# Designing a minibinder for phosphoribosyl-ATP pyrophosphatase

One leucine stands out on this helical face of phosphoribosyl-ATP pyrophosphatase from Burkholderiales: a greasy side chain in a neighborhood full of glutamates and lysines. A 63-residue minibinder is modelled across it.

The target sequence: MSAHPPLTGPDVLAHLGEVVAQRRDEGEPDKSYVAKLFSKGLDHILKKVGEEATEVVLAAKDGDPQKLVYEVADLWFHSIVALAALKVEPGQVLAELARREGLSGLEEFAARSRPQATPQPATDTAPPPSA

The starting binder: MTQAEIAKELYRIFKFLKRNKDDLSDAELDRWNARLDRIALGADPSHKYLIGLIKYNIKVWRQ

This is the structural model for those sequences.
């Protein structure tokens, strides 16, 4: 049985995010699959994400680990494309996951003493996402 | 079909449908929906749910 390659060296997700953003910005759909996805628009990209999520569920139910790895990689890839369509980098998702890992215990503890939070209107005027 | 065979068949069916969705007519998709309904007759509740996911994707493609 071959060993799984270790995840050593550069962050693969960050690198993929940079490549995907470059293809988005170059706008050359005849030269790359990613550029073609962007040329078809956000709704098309989001449908791809849903399709890949369905394949992940079906692959897991089939019980073949290699199929599952393949389909999860496809879901992650198309998720990175969706992020790039909205100018979000994969590192922002990793930071949110790290926040949840580091804060879940602390937030539970602090919430026992914290007053009810009052929502604040956004004071930053970022453009609305395209949709 | 056994439940294991159903699981394998559902993955194979969806892989095919996704790859060919732009080339399949409405009539062909209707026939695939009917085949999925026939598989569901022998499927346990979890595989019936997965058949529902496949049929939902077909519905989305046709919109």
């Amino acid at each position: 049985m071959s060993a799984h390659p270790p995840l050593t060296g550069p962050d693969v997700l960050a690198h993929l995010g940079e490549v995907v953003a470059q293809r988005r910005d170059e706008g050359e759909p005849d030269k790359s699959y990613v550029a073609k996805l962007f040329s078809k628009g956000l709704d098309h990209i989001l449908k791809k994400v849903g399709e890949e999520a369905t394949e992940v569920v079906l692959a897991a139910k089939d019980g073949d680990p290699q199929k599952l790895v393949y389909e999860v990689a496809d879901l992650w890839f198309h998720s990175i494309v969706a992020l790039a369509a909205l100018k979000v980098e994969p590192g922002q998702v990793l930071a949110e996951l790290a926040r949840r890992e580091g804060l879940s215990g602390l937030e539970e503890f602090a919430a026992r003493s914290r007053p009810q939070a009052t929502p604040q209107p956004a004071t930053d005027t970022a453009p609305p996402p395209s949709a | 079909m056994t439940q294991a065979e159903i699981a394998k068949e559902l993955y194979r069916i969806f892989k095919f449908l996704k790859r060919n969705k732009d080339d399949l007519s409405d009539a062909e998709l209707d026939r695939w929906n009917a085949r999925l309904d026939r598989i569901a007759l022998g499927a346990d509740p979890s595989h019936k749910y997965l058949i529902g996911l496949i049929k939902y994707n077909i519905k989305v493609w046709r919109q």

That leucine is the target's Leu58. The binder approaches with helices 1 and 3, placing Tyr11, Phe14, Leu50 and Ile54 against it, while lysines on helix 1 reach toward the target's glutamates. All structures and binding outcomes here are computed predictions, not measurements.

Edits always refer to binder residues. Each mutant is compared with the best design so far, called the parent, and its edits are kept only if it comes out ahead.

## 1. Ile54Leu

Ile54, on helix 3, rests against the target's Leu58. When Ile54Leu is introduced into the parent, predicted binding declines.

The mutant has no reliable docked position. Leucine is as large and greasy as isoleucine but branches farther from the backbone, so shape probably matters here.

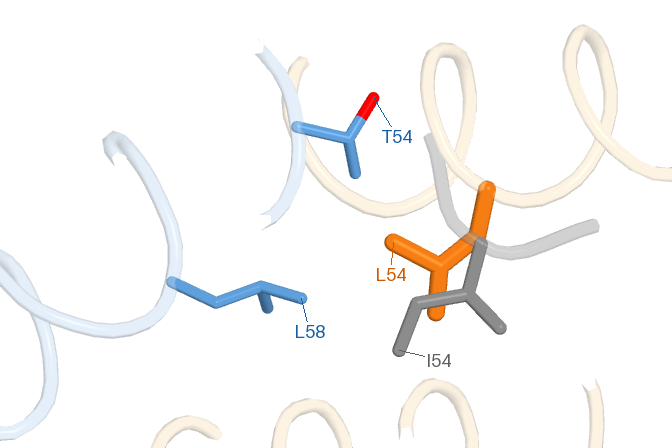
Ile54Leu beside the target's Thr54 and Leu58, with the old side chain gray, the new one orange and target residues blue. Throughout, dashed lines are the polar contacts of just the one model drawn; a bond that most other predictions lack is treated as absent in the text.

## 2. Leu53Lys

Next door, Leu53 only grazes the target's Thr54 and Val57. Compared with the parent, the Leu53Lys mutant is predicted to bind worse.

Its placement becomes uncertain. A charged tip is plausibly a poor match for valine, even where the original contact is light.

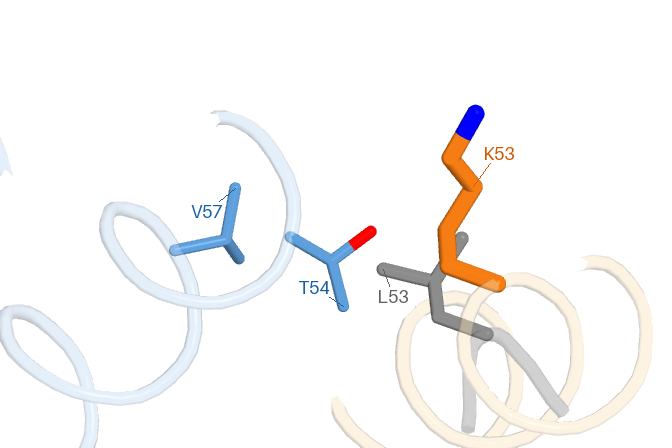
Leu53Lys with the target's Thr54 and Val57.

## 3. Ala7Lys

Ala7, on helix 1, brushes the target's Lys61 and Asp62. The prediction for Ala7Lys is that it is probably a worse binder.

No dependable pose emerges. Lysine could in principle pair with Asp62, but it may be too long for the space or be repelled by Lys61.

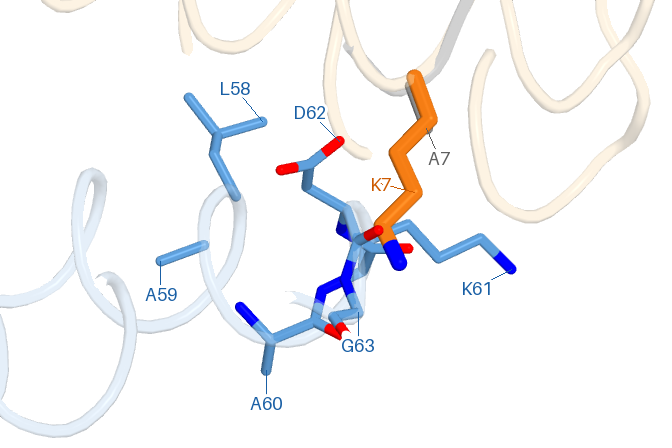
Ala7Lys laid onto the parent's pose, with the target's residues Leu58 through Gly63.

## 4. Val60Pro

Val60, late in helix 3, leans on the target's Lys47. After Val60Pro, computed binding is tentatively reduced.

The mutant cannot be placed with confidence. Proline lacks the backbone NH that a helix uses for hydrogen bonding, so it may distort this end of the binder.

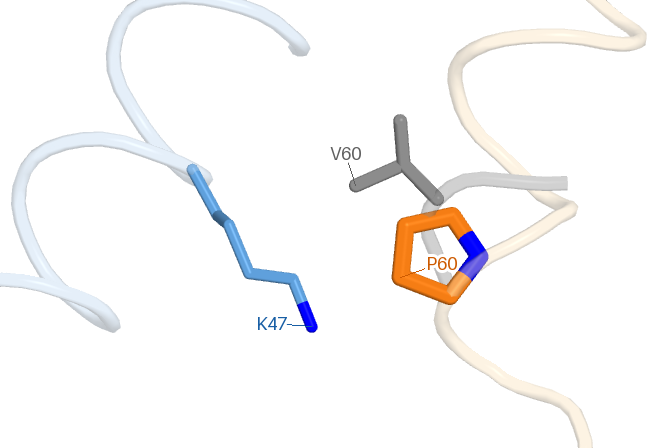
Val60Pro near the target's Lys47.

## 5. Ala7Gly

This edit removes the Ala7 methyl group that skims the target's Lys61 and Asp62. Predicted binding with Ala7Gly worsens.

The pose is again uncertain. Glycine gives up the contact and tends to loosen helices. Taken with the lysine result, this suggests that position 7 suits a small, helix-friendly side chain.

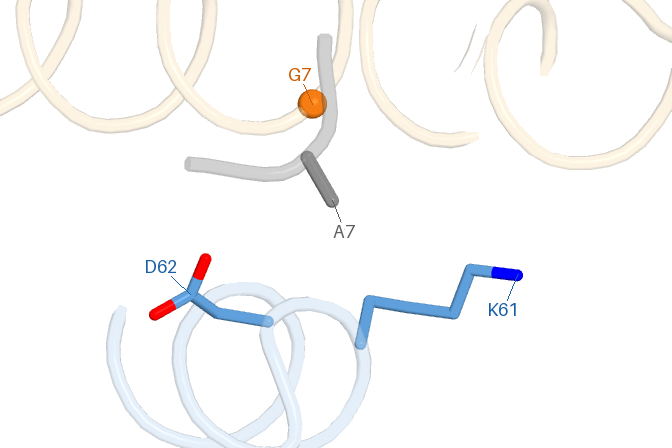
Ala7Gly with the target's Lys61 and Asp62.

## 6. Arg62Gln

Arg62, near the binder's C-terminus, has no lasting contact with the target. When Arg62Gln goes into the parent, predicted binding improves, and this mutant becomes the new parent.

Glutamine makes no steady contact either, so the interface does not explain the gain. Removing a positive charge might act indirectly on the end of helix 3.

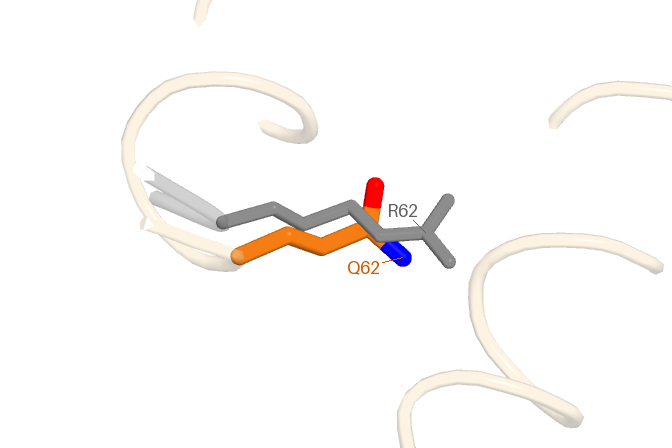
Arg62Gln, with no target residue close enough to be drawn.

## 7. Leu10Thr/Leu50Val

Leu10, on helix 1, lightly touches the target's Leu58, while Leu50, on helix 3, lies against Val57, Leu58 and Lys61. Set beside the parent, Leu10Thr/Leu50Val is judged worse in predicted binding.

Both new residues keep the same partners, and the binder's Leu53 now packs against Val57. These contacts do not account for the decline. Threonine and valine both favor helices less than leucine does, so either edit could be responsible.

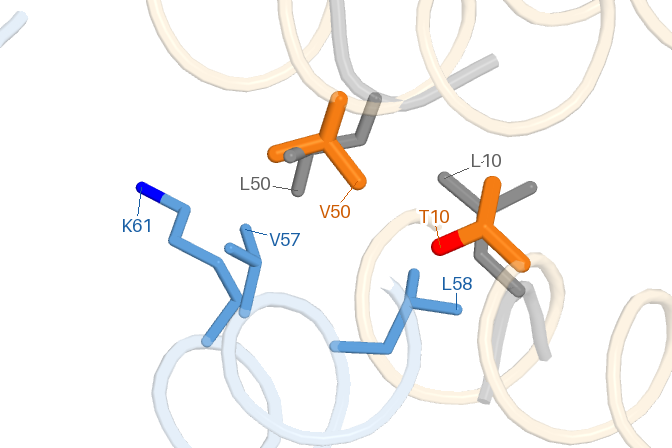
Leu10Thr/Leu50Val with the target's Val57, Leu58 and Lys61.

## 8. Phe14Val/His47Gln

Phe14 spreads its ring over the target's Thr54, Glu55 and Leu58, and His47 sits against Lys61. By prediction, Phe14Val/His47Gln is probably a far worse binder.

No convincing complex forms in the model. Valine cannot cover the area of a phenyl ring, which makes it a natural suspect, but the two edits are not tested separately.

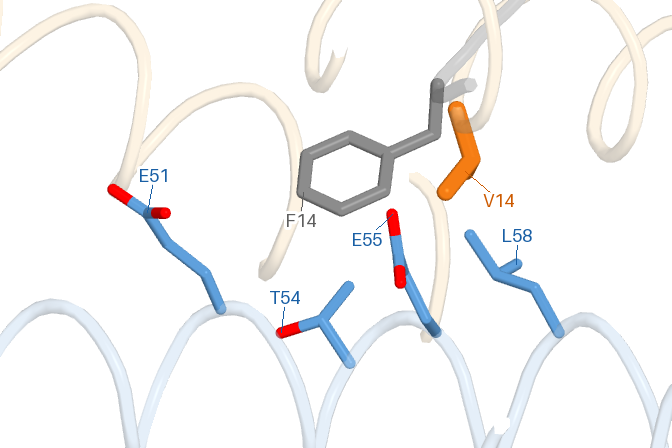
Phe14Val laid onto the parent's pose, with the target's Glu51, Thr54, Glu55 and Leu58.

## 9. Lys15Gln

Lys15, on helix 1, forms salt bridges with the target's Glu55 and Glu71. Following Lys15Gln, modelled binding appears reduced.

The mutant has no well-defined pose. Glutamine can donate hydrogen bonds, but it is shorter and neutral, and a spot between acidic side chains probably calls for a positive charge.

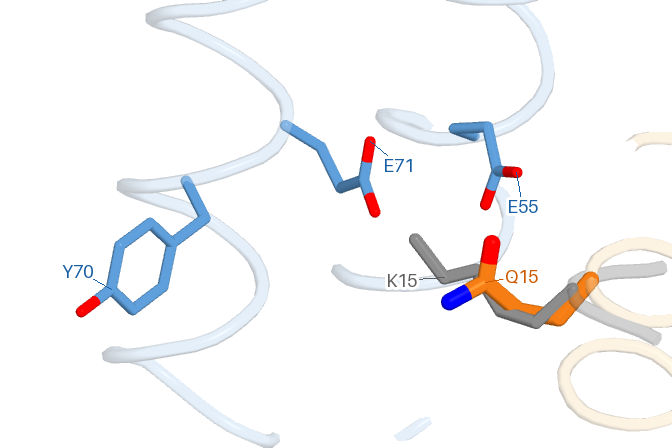
Lys15Gln with the target's Glu55, Tyr70 and Glu71.

## 10. Phe14Lys/Lys18Asn

Phe14 covers the target's Thr54, Glu55 and Leu58. A turn along the helix, Lys18 pairs with Glu52 and Glu55, though it also lies near the like-charged Lys48. Predicted binding with Phe14Lys/Lys18Asn worsens sharply.

The binder loses any reliable placement. One edit puts a charge where a ring met Leu58, and the other removes a charge from an acidic patch. Either could be costly.

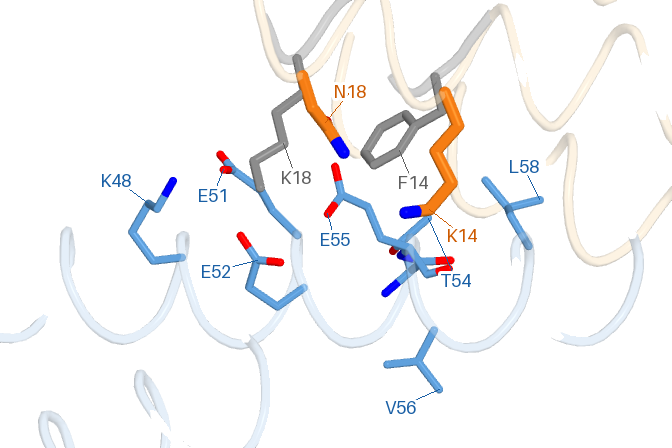
Phe14Lys/Lys18Asn laid onto the parent's pose, with target residues including Glu52, Thr54, Glu55 and Leu58.

## 11. Ser46Asn/Leu53Lys

Ser46, early in helix 3, hydrogen-bonds to the target's Lys61, and Leu53 skims Thr54 and Val57. When Ser46Asn/Leu53Lys is introduced, predicted binding declines steeply.

The pose is unresolved. Leu53Lys was already unfavorable alone. Asparagine may add to the damage, but the parent has changed since then and Ser46Asn is not isolated.

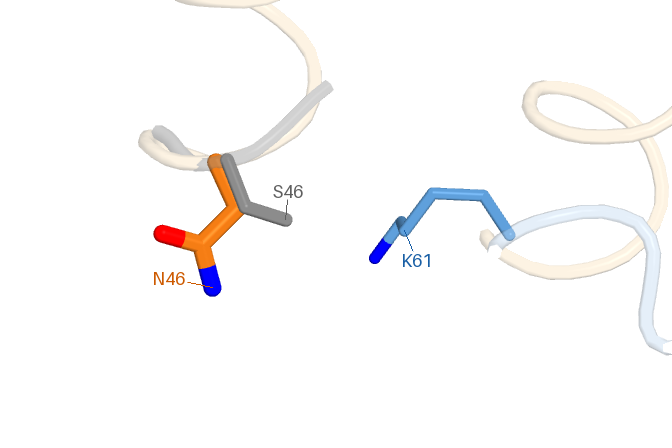
Ser46Asn near the target's Lys61.

## 12. Leu50Tyr

Leu50 nestles against the target's Val57, Leu58 and Lys61. Weighed against the parent, Leu50Tyr is predicted to bind about equally well, so the leucine stays.

Tyrosine reaches the same partners, while the hydrogen bond from the binder's Ser46 to Lys61 disappears. The position seems to have room for a ring but gains nothing overall from it.

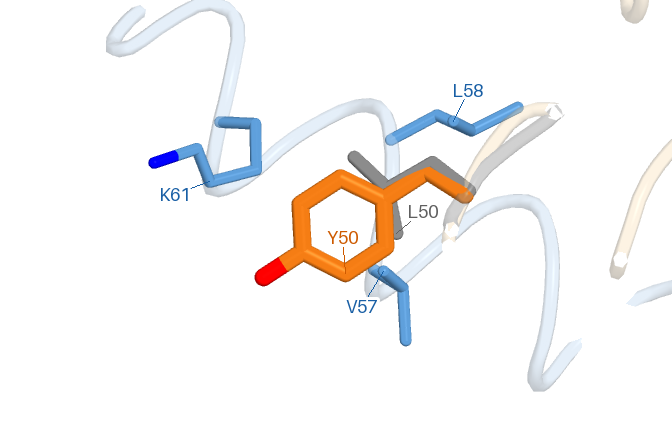
Leu50Tyr with the target's Val57, Leu58 and Lys61.

## 13. Leu24Met/Leu50Ala

Leu24 lies in a loop with no steady target contact, whereas Leu50 meets the target's Val57, Leu58 and Lys61. The prediction makes Leu24Met/Leu50Ala probably a far better binder, and both edits pass into the new parent.

Met24 still makes no steady contact. Ala50 packs only on Lys61, and the binder's Leu53 settles against Val57. A small, helix-friendly residue may let helix 3 seat better, but the Leu53 contact also appeared in the unfavorable mutant 7, so it is not the whole explanation. Neither edit can take sole credit.

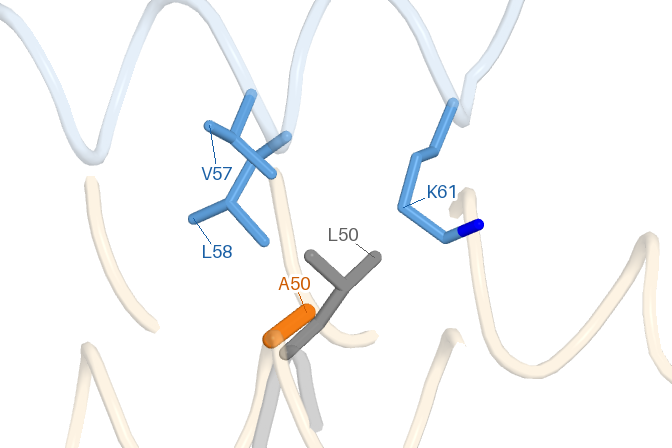
Leu50Ala with the target's Val57, Leu58 and Lys61.

## 14. Trp61Ala

Trp61, near the end of helix 3, both packs against the target's Glu51 and hydrogen-bonds to it. After Trp61Ala, computed binding looks greatly reduced.

The model finds no trustworthy pose. Tryptophan offers a broad ring and an NH donor in one side chain. Alanine supplies neither, which likely leaves this end of the helix poorly anchored.

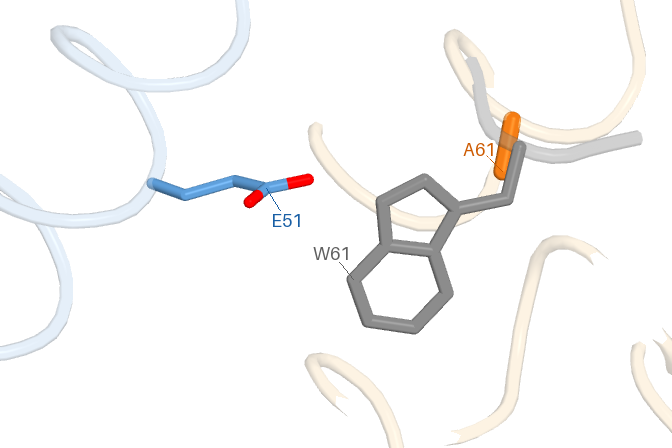
Trp61Ala beside the target's Glu51.

## 15. Lys15Met

Lys15 still bridges the target's Glu55 and Glu71 in this parent. Predicted binding with Lys15Met worsens.

Methionine packs against Glu55, but the salt bridges are gone, and the binder's Tyr11 no longer packs on Glu71. Since neither polar glutamine nor greasy methionine stands in for lysine, the charge is probably what counts.

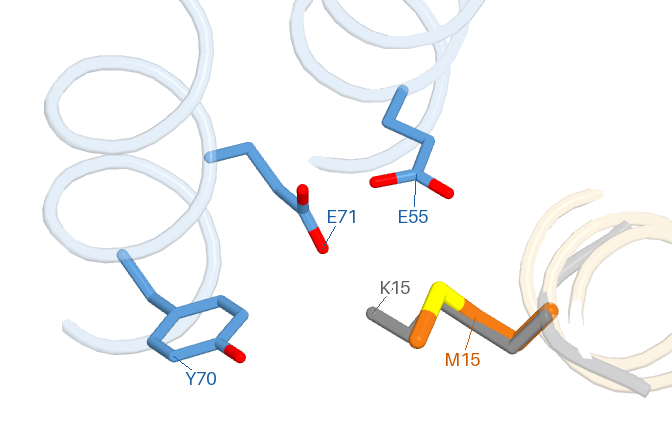
Lys15Met with the target's Glu55, Tyr70 and Glu71.

## 16. Leu53Trp

Leu53 now sits snugly against the target's Val57. When Leu53Trp enters the parent, predicted binding falls a long way.

The docking becomes uncertain. Tryptophan is hydrophobic too, but its rigid double ring is probably too bulky for the gap between the helices.

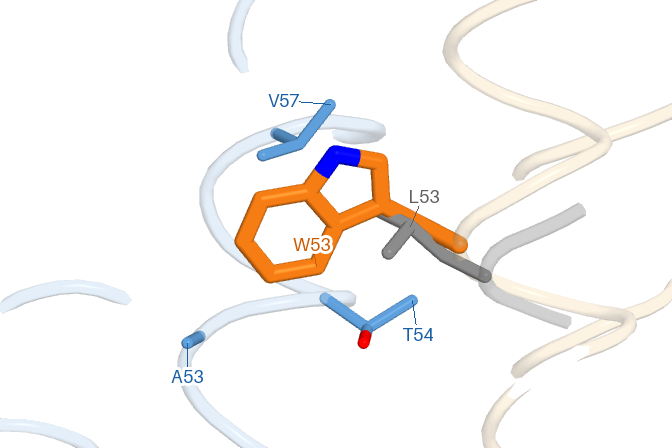
Leu53Trp with the target's Ala53, Thr54 and Val57.

## 17. His47Leu/Ala50Ser

His47 and Ala50 both rest on the target's Lys61. Compared with the parent, His47Leu/Ala50Ser is judged equivalent in predicted binding, and neither edit is kept.

Leu47 maintains the packing on Lys61, while Ser50 only brushes Val57, Leu58 and Lys61. Both positions appear fairly tolerant, although opposing effects could be cancelling.

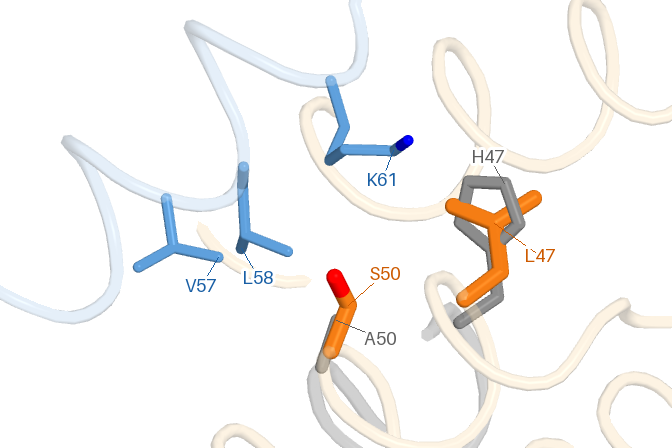
His47Leu/Ala50Ser with the target's Val57, Leu58 and Lys61.

## 18. Leu53Val

This edit shortens Leu53, the binder residue packed against the target's Val57. In the prediction, Leu53Val is probably a much worse binder.

Valine packs on the target's Thr54 instead, apparently too short to reach Val57. With lysine and tryptophan also unfavorable, the position seems to need both leucine's size and its nonpolar character.

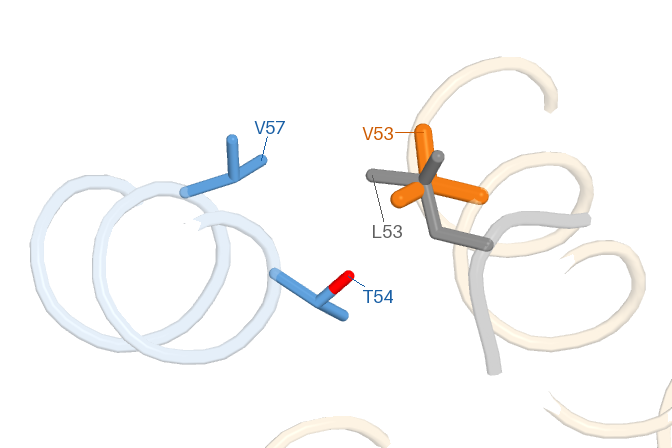
Leu53Val with the target's Thr54 and Val57.

## 19. His47Asn

His47 lies against the target's Lys61 without hydrogen-bonding to it. After His47Asn, predicted binding is tentatively improved, and the edit is kept.

Asn47 forms a hydrogen bond to Lys61, and on helix 1 the binder's Lys8 gains one to the backbone of the target's Asp62. An amide oxygen is a good acceptor for lysine, which may explain the benefit. The glutamine in mutant 8 is also an amide, but Phe14Val obscures its effect.

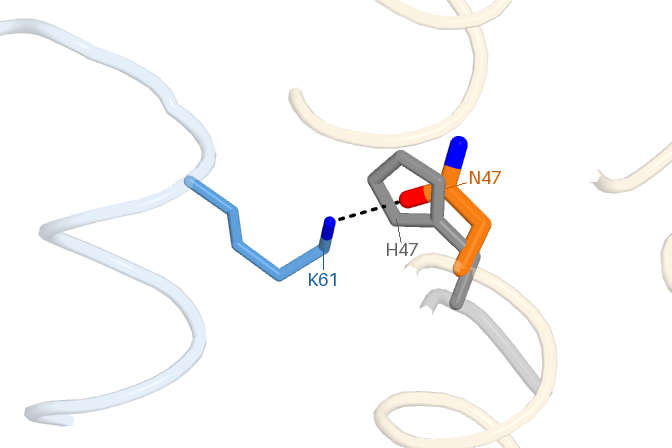
His47Asn beside the target's Lys61.

## The best design

The best design carries Leu24Met/His47Asn/Leu50Ala/Arg62Gln. It is predicted to bind far better than the starting binder, and its interface is modelled with confidence.

Its sequence: MTQAEIAKELYRIFKFLKRNKDDMSDAELDRWNARLDRIALGADPSNKYAIGLIKYNIKVWQQ

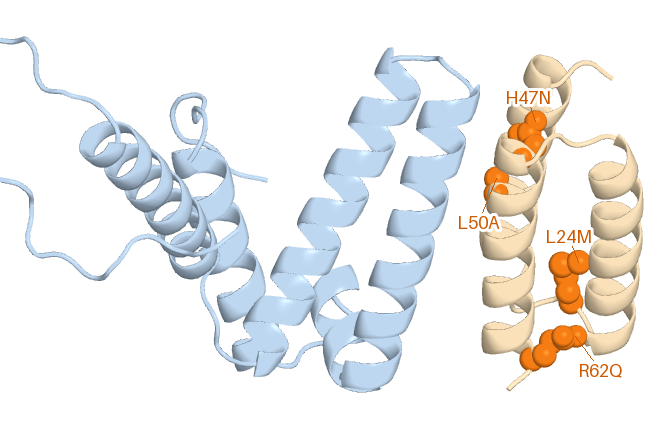
The final complex, with the target pale blue, the binder pale orange and the side chains that differ from the start as orange spheres.

## What this target wants

The predictions favor a closely fitted hydrophobic center. The binder's Tyr11, Phe14 and Ile54 surround the target's Leu58, and Leu53 meets Val57. Keep isoleucine at 54 and leucine at 53. The ring at 14 also looks worth keeping, though it was only changed alongside other edits.

Around that center, they favor polar partners for the target's charges. Binder position 15 needs a positive charge for Glu55 and Glu71, and Trp61 offers Glu51 both a ring and a donor. Lys18 pairs with the target's Glu52 and Glu55, and Lys8 with Asp62. Tyr11 hydrogen-bonds to Glu71 and Asn57 to Thr54, although neither was varied.

Near the target's Lys61, the favored design uses compact side chains: Ser46 and Asn47 for hydrogen bonds, Ala7 and Ala50 for packing. Extra bulk at 50 brings no predicted gain. Met24 and Gln62 come along without steady target contacts to explain them.

The predictions argue against neutralizing Lys15, stripping away Trp61, placing glycine or lysine at 7, putting proline at 60, and making position 53 charged, much bulkier or shorter.